Mutations in an antibody Fv designed against a halobacterial KTSC domain protein

The target was a KTSC domain-containing protein from Halobacteria, possibly a single domain of it. Nothing was tested experimentally: all structures and binding outcomes were computed.

Target sequence: MNREPVSSSNLSSVGYDQSNQILEIEFHGGRVYQYFDVPSRVHQALMNASSHGKYFHRNIKDNYNYNQIR

Starting Fv: VH: EVQLVESGGGLVQPGGSLRLSCEASEIDFRFKTLNWVRQAPGKGLEWVSIILYDGDTDYADSVKGRFTISRDNSKNTMYLQMNSLRAEDTAVYYCARLDGYFAKLFWGQGTLVTVSS VL: QSVLTQPPSVSAAPGQKVTISCSGSSSNIEEASVSWYQQLPGTAPKLLIYDTSKRPSGIPDRFSGSKSGTSATLGITGLQTGDEADYYCGTIDIKTGLPVFGGGTKLTVL

Predicted starting complex, target first:
Amino acid sequence: MNREPVSSSNLSSVGYDQSNQILEIEFHGGRVYQYFDVPSRVHQALMNASSHGKYFHRNIKDNYNYNQIR
Amino acid sequence: EVQLVESGGGLVQPGGSLRLSCEASEIDFRFKTLNWVRQAPGKGLEWVSIILYDGDTDYADSVKGRFTISRDNSKNTMYLQMNSLRAEDTAVYYCARLDGYFAKLFWGQGTLVTVSS
Amino acid sequence: QSVLTQPPSVSAAPGQKVTISCSGSSSNIEEASVSWYQQLPGTAPKLLIYDTSKRPSGIPDRFSGSKSGTSATLGITGLQTGDEADYYCGTIDIKTGLPVFGGGTKLTVL
């Protein structure tokens, strides 16, 4: 999955697979997680938030099943 | 450099229908969120409808049940089916594409819809 | 009944500076990127500022944007008669994912 770099203290890059609704996040330090069943509205809101990390923590971290892939 | 072209506007009687189209020749719509935004004569911008890249849609309350947004990615085109038109729907209708992530909307030149007897 | 509040009009003389305010809430202005659009008479809106303070290619640096709390500001220095237009703020409400706009501000250059 291709990821776009983001300007954030916690997140390094973000990717989204719209066909499968998978949100992929690389954190600073190199860990990568996939979050499942993430609607495009949530991805759009994340990418338009002033703080990607604050939005992620409040709205994504504990609301979707995930798997660490790196 | 972004070229969005709206079409399908015109004069229609109250209760009538129109179908608006928005197409682009140089941008792939598959991965973009698309909007219709209208502007009544002498008034401000009013968001009408959105279709996101996973097919999710939403509508302003004033048009719910009457308007339907859709997209045909094979034609790189967005549509707005407008039914049961009212005089207050008279406006220039803009196609507006959310380009990238930083609240960047790019606008077409608009198509005029006039609802009048 | 715009979601974001702007003054209806502002005016200043050529060469002077003007600011245009845009008030919203925590879920839009405070927590999301803010954009500004210029609408010259008889034309479509054009992106002027994105990501709160960034200018697209071709927009001169006399246009600036900032925000503090739930309020955003467009600044215009060195006013020219060609700047006479309507100016709209906009953002994406992060709770709904939907675009929201201000009611617009008419700038008159006197």
């Amino acid at each position: 999955m291709n990821r776009e770099p983001v300007s954030s203290s916690n997140l390094s890059s973000v990717g989204y697979d719209q066909s499968n609704q998978i949100l992929e996040i690389e954190f600073h330090g190199g860990r990568v997680y996939q979050y499942f069943d993430v609607p495009s509205r949530v991805h759009q809101a994340l990418m338009n938030a002033s703080s990607h990390g604050k939005y992620f923590h409040r709205n994504i971290k504990d609301n979707y099943n995930y798997n660490q892939i790196r | 450099e972004v070229q969005l072209v709206e079409s399908g506007g015109g004069l229609v009687q109250p209760g009538g229908s129109l179908r608006l189209s928005c197409e682009a020749s140089e941008i792939d719509f598959r991965f973009k969120t698309l909007n219709w935004v209208r502007q009544a004569p002498g008034k401000g911008l009013e968001w009408v409808s959105i279709i996101l890249y996973d097919g999710d849609t939403d509508y302003a309350d004033s048009v719910k049940g009457r308007f339907t947004i859709s997209r045909d990615n094979s034609k790189n085109t967005m549509y707005l089916q407008m039914n049961s038109l009212r005089a207050e729907d008279t406006a220039v209708y803009y196609c507006a594409r959310l380009d990238g992530y930083f609240a960047k909307l790019f606008w077409g030149q608009g198509t005029l819809v006039t609802v009048s007897s | 009944q715009s979601v974001l509040t702007q003054p209806p009009s502002v005016s200043a003389a050529p060469g002077q500076k003007v600011t245009i305010s845009c008030s919203g809430s925590s879920s839009n202005i405070e927590e999301a990127s803010v954009s500004w659009y210029q609408q010259l008479p008889g034309t479509a809106p054009k992106l002027l500022i994105y990501d709160t303070s960034k200018r697209p290619s071709g927009i001169p640096d006399r246009f600036s944007g900032s925000k503090s709390g739930t309020s955003a500001t467009l600044g215009i220095t060195g006013l020219q008669t060609g700047d006479e237009a309507d100016y709209y703020c906009g953002t994406i409400d992060i709770k709904t994912g939907l675009p929201v706009f201000g009611g617009g501000t008419k700038l008159t250059v006197l």

The site centred on the target's helical residues S40 to N48, flanked by Q18 and S50 in loops. Numbering is sequential along each chain; binder residues are marked heavy or light. The starting Fv was the first running best.

The first variant combined heavy F31->Q (CDR-H1), D56->V (CDR-H2) and L98->Y (CDR-H3). The old residues had touched target Q18, formed a salt bridge with target R41 and rested against target Q44, respectively. The predicted call: worse. The complex could not be modelled reliably, leaving the cause unresolved.

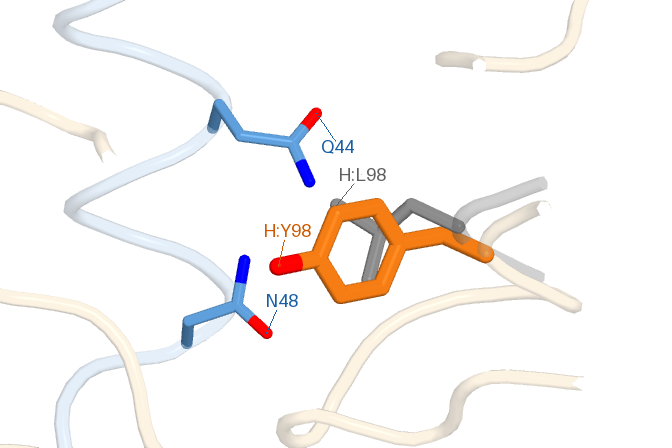
Heavy L98->Y near target Q44 and N48, with the old side chain gray, the new one orange and target residues blue. Each close-up shows one of several predicted models, with close polar atoms joined by dashes; a bond that most other predictions lack is treated as absent in the text.

Heavy Y53->W (CDR-H2) and Y101->L (CDR-H3) came with light I92->N (CDR-L3). Heavy Y53 had contacted target Y16, Q18, S40, H43 and Q44, heavy Y101 target E4 and M47, and light I92 target N48. The predicted effect on affinity was strongly detrimental. The binder's placement was uncertain, and no single mutation could be blamed.

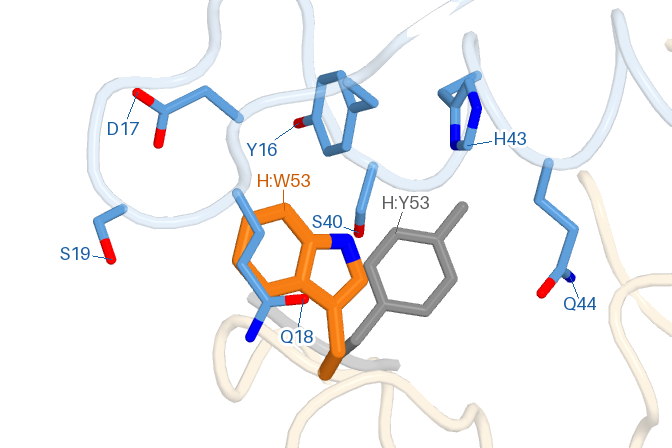
Heavy Y53->W, overlaid on the earlier pose, near target Y16, Q18, S40, H43 and Q44.

Light S33->V altered a CDR-L1 residue whose backbone hydrogen-bonded to that of target N48. This binder was predicted to outbind the running best, and replaced it. Valine kept the bond and added side-chain contact with target N48, suggesting that a compact nonpolar group filled the space better.

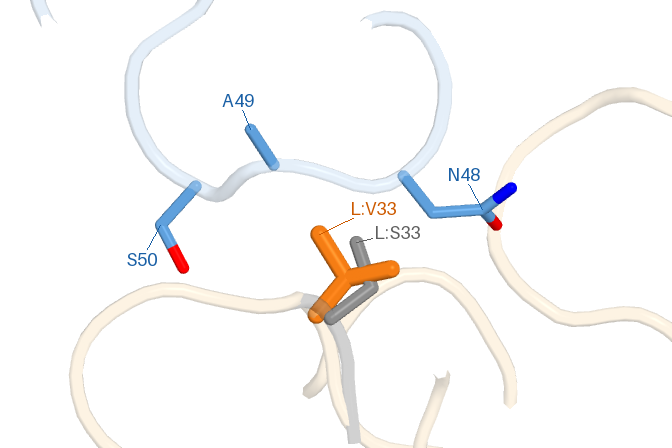
Light S33->V near target N48, A49 and S50.

Heavy L52->E changed a CDR-H2 leucine lying against target S40, R41 and Q44. The computed call: worse. Glutamate formed a salt bridge with target R41 but gave up the packing. With heavy D56 and D58 already serving that arginine, another charge was probably worth less than the lost nonpolar contact.

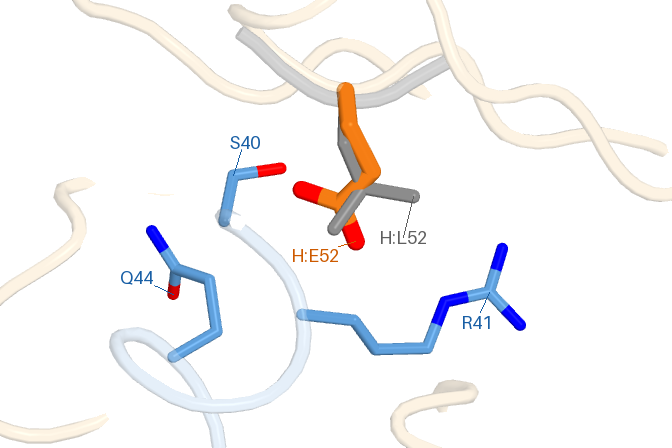
Heavy L52->E near target S40, R41 and Q44.

Heavy D54->Q replaced a CDR-H2 aspartate hydrogen-bonded to target Q21 and to both the side chain and backbone of target S40. The modelled effect on affinity was strongly detrimental. Glutamine still touched target S40 but made none of these bonds. A short carboxylate probably suited this spot near the start of the helix, where backbone NH groups typically need acceptors.

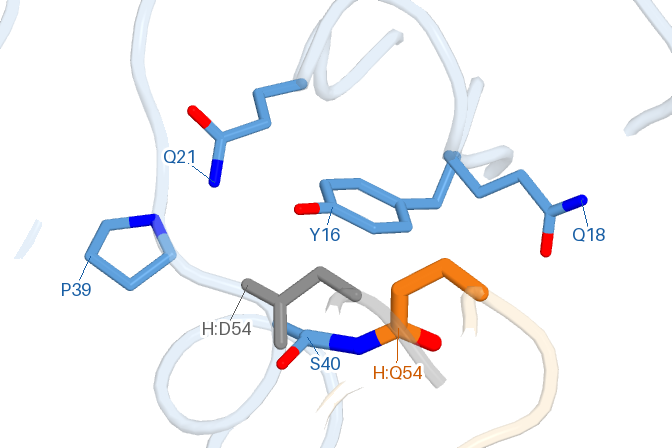
Heavy D54->Q near target Q21, P39 and S40.

Heavy Y101->R removed the ring lying against target E4 and M47. The resulting binder was predicted to outbind the running best and was carried forward. Arginine retained contact with target M47, formed a salt bridge with target E4 and hydrogen-bonded to the backbone of target P5. Its long stem apparently preserved packing while its charged tip found new partners.

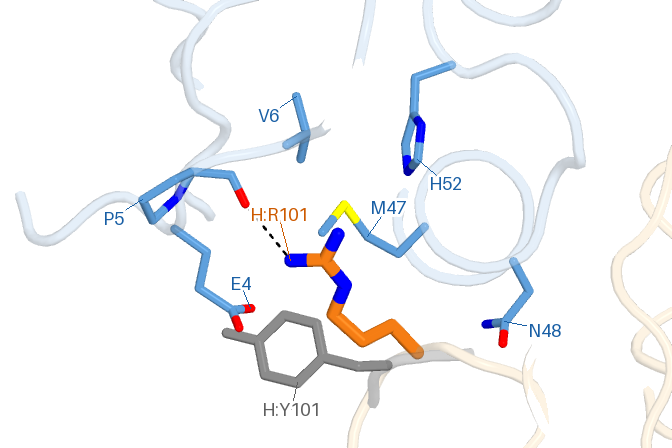
Heavy Y101->R near target E4, P5 and M47.

Heavy Y53->A truncated a residue then touching target Y16, S40 and H43, with hydrogen bonds to target H43 and the Q44 backbone. The predicted call: essentially no difference, so tyrosine stayed. Alanine touched only target Q18. The contacts did not explain why so much could be lost at so little cost.

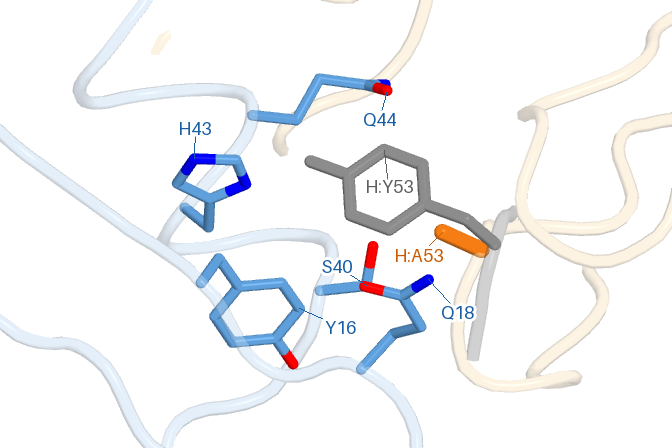
Heavy Y53->A near target Y16, Q18, S40, H43 and Q44.

Heavy G100->P altered a CDR-H3 glycine whose backbone hydrogen-bonded to target N48. The expected effect on affinity was strongly detrimental. Proline kept that bond, but the one from the heavy F102 backbone to target N48 disappeared. The rigid ring may have disfavored a loop shape accessible to glycine.

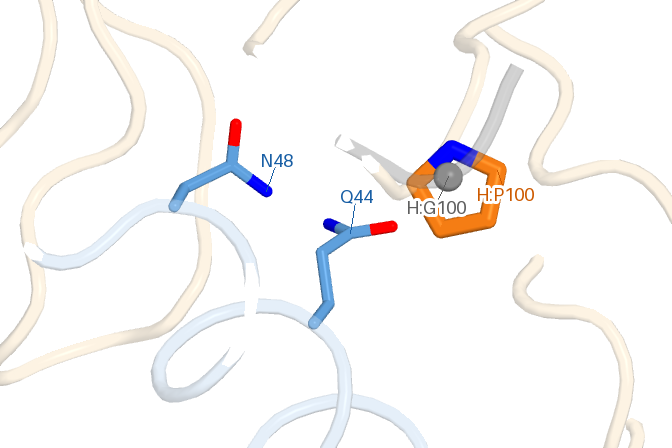
Heavy G100->P near target Q44 and N48.

Heavy D99->E and A103->N (CDR-H3) accompanied light I94->L (CDR-L3). Heavy D99 had no persistent target contact, heavy A103 bonded to target N48 through its backbone, and light I94 touched target A49 and Y55. This binder was predicted to roughly match the running best and was not kept. Light L94 additionally reached target A45, while heavy G100 and F102 lost their bonds to target N48, so gains and losses may have cancelled.

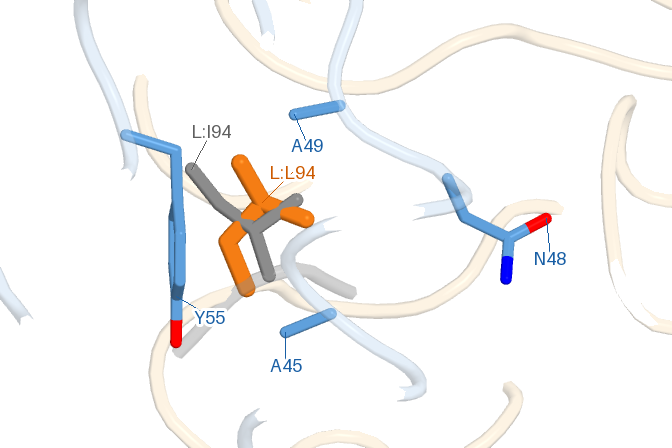
Light I94->L near target A45, A49 and Y55.

Light V33->E exchanged the valine resting against target N48. The computed call: much worse. Glutamate kept the backbone bond, but its side chain contacted and hydrogen-bonded to target S50 instead, and heavy F102 lost its bond to target N48. As with serine, a polar group seemed less suitable than valine, and this charge gained no salt bridge.

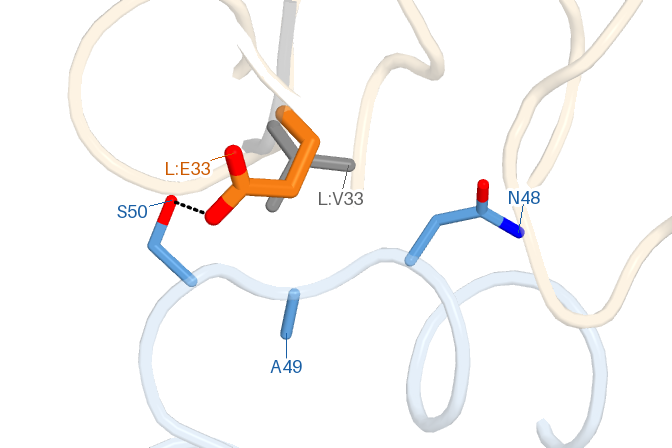
Light V33->E near target N48, A49 and S50.

Heavy F31->Y was combined with light E31->D (CDR-L1) and I92->L. Heavy F31 had touched target Q18, light E31 had bonded to the target S50 backbone and paired with target R58, and light I92 had touched target N48. The predicted effect on affinity was strongly detrimental. Those contacts persisted, and light D31 and L92 added target K54 and Q44, respectively. However, light A32 lost its bond to target S50 and light V33 its packing against target N48, hinting at an unfavorable shift of CDR-L1.

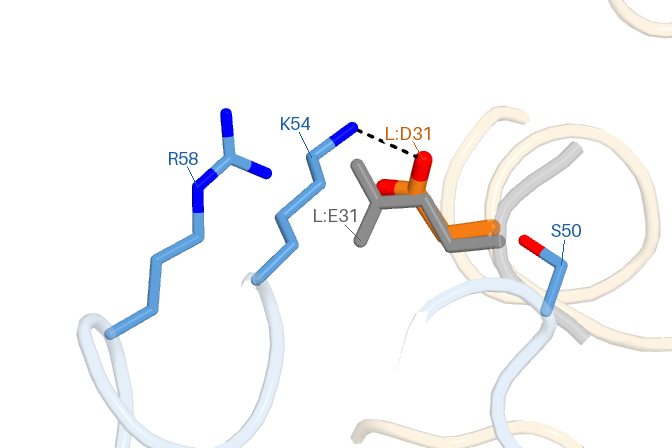
Light E31->D near target S50, K54 and R58.

Heavy D54->N and D58->E (CDR-H2) came with light L98->F (CDR-L3). Heavy D54 had bonded to target Q21 and S40, heavy D58 had formed a salt bridge with target R41, and light L98 had only grazed that arginine. This binder was predicted to underperform the running best by a wide margin. No dependable complex emerged. The result was consistent with a need for heavy D54 but did not isolate it.

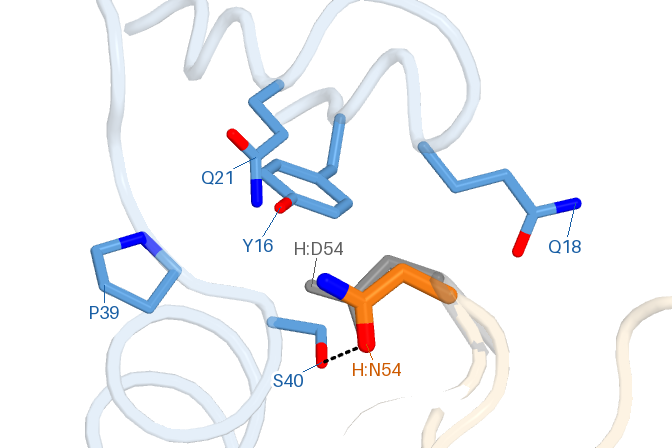
Heavy D54->N near target Q21, P39 and S40.

Heavy F31->Y and L52->F were joined by light I94->L. The old residues had touched, in order, target Q18, target S40 and R41, and target A49 and Y55. The predicted call: better, and all three were carried forward. Heavy Y31 stayed against target Q18, heavy F52 extended to target Q44, and light L94 reached target A45. Broader nonpolar coverage of the helix was a plausible reason, though no mutation was tested alone.

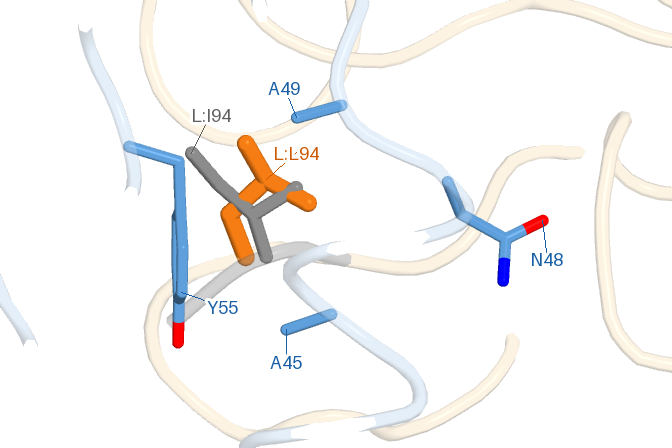
Light I94->L near target A45, A49 and Y55.

Light A32->Y enlarged a CDR-L1 residue whose backbone hydrogen-bonded to target S50. The modelled effect on affinity was strongly detrimental. The binding arrangement became uncertain; there was probably no room for a ring where the backbones approached so closely.

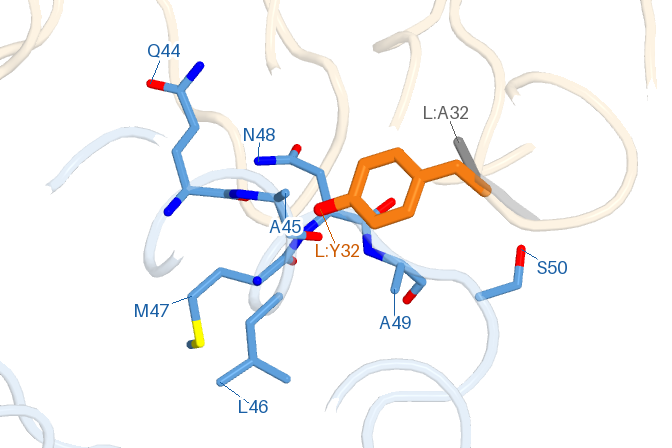
Light A32->Y, overlaid on the earlier pose, near target N48, A49 and S50.

Heavy L98->N was combined with light I92->R and L94->M. The old side chains had rested against target Q44, target N48, and target A45, A49 and Y55, respectively. This binder was predicted to fall far short of the running best. It could not be placed reliably. Making two aliphatic contacts polar may have hurt, but the contributions were inseparable.

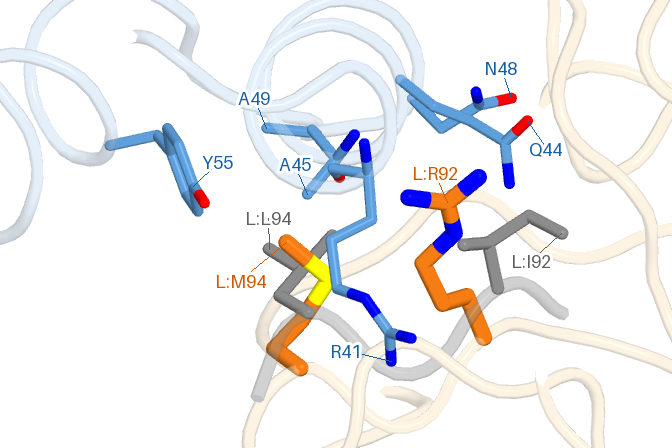
Light L94->M and I92->R, overlaid on the earlier pose, near target Q44, A45, N48, A49 and Y55.

The overall best carried heavy F31->Y, L52->F and Y101->R with light S33->V and I94->L. Its interface was modelled with confidence, and it was predicted to bind far better than the starting Fv.

Final Fv: VH: EVQLVESGGGLVQPGGSLRLSCEASEIDFRYKTLNWVRQAPGKGLEWVSIIFYDGDTDYADSVKGRFTISRDNSKNTMYLQMNSLRAEDTAVYYCARLDGRFAKLFWGQGTLVTVSS VL: QSVLTQPPSVSAAPGQKVTISCSGSSSNIEEAVVSWYQQLPGTAPKLLIYDTSKRPSGIPDRFSGSKSGTSATLGITGLQTGDEADYYCGTIDLKTGLPVFGGGTKLTVL

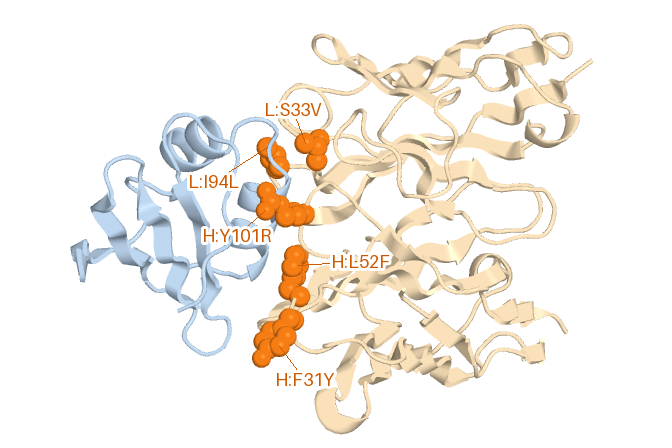
The final complex, with the target pale blue, the binder pale orange and side chains differing from the start as orange spheres.

For this target, the predictions favored aspartate at heavy 54 for target Q21 and S40, arginine at heavy 101 for target E4, P5 and M47, and valine at light 33 against target N48. They also favored nonpolar packing along the helix, best represented by heavy F52 and light L94 in combination with heavy Y31. Backbone bonds from CDR-H3 and CDR-L1 held target N48 and S50, and appeared to need glycine at heavy 100 and a small residue at light 32. Heavy D56 and D58 paired with target R41, and heavy L98 and light I92 supplied aliphatic contacts, although none was varied alone. The heavy Y53 ring seemed dispensable. The predictions argued against glutamate at heavy 52 or light 33, glutamine at heavy 54, proline at heavy 100 and a bulky ring at light 32.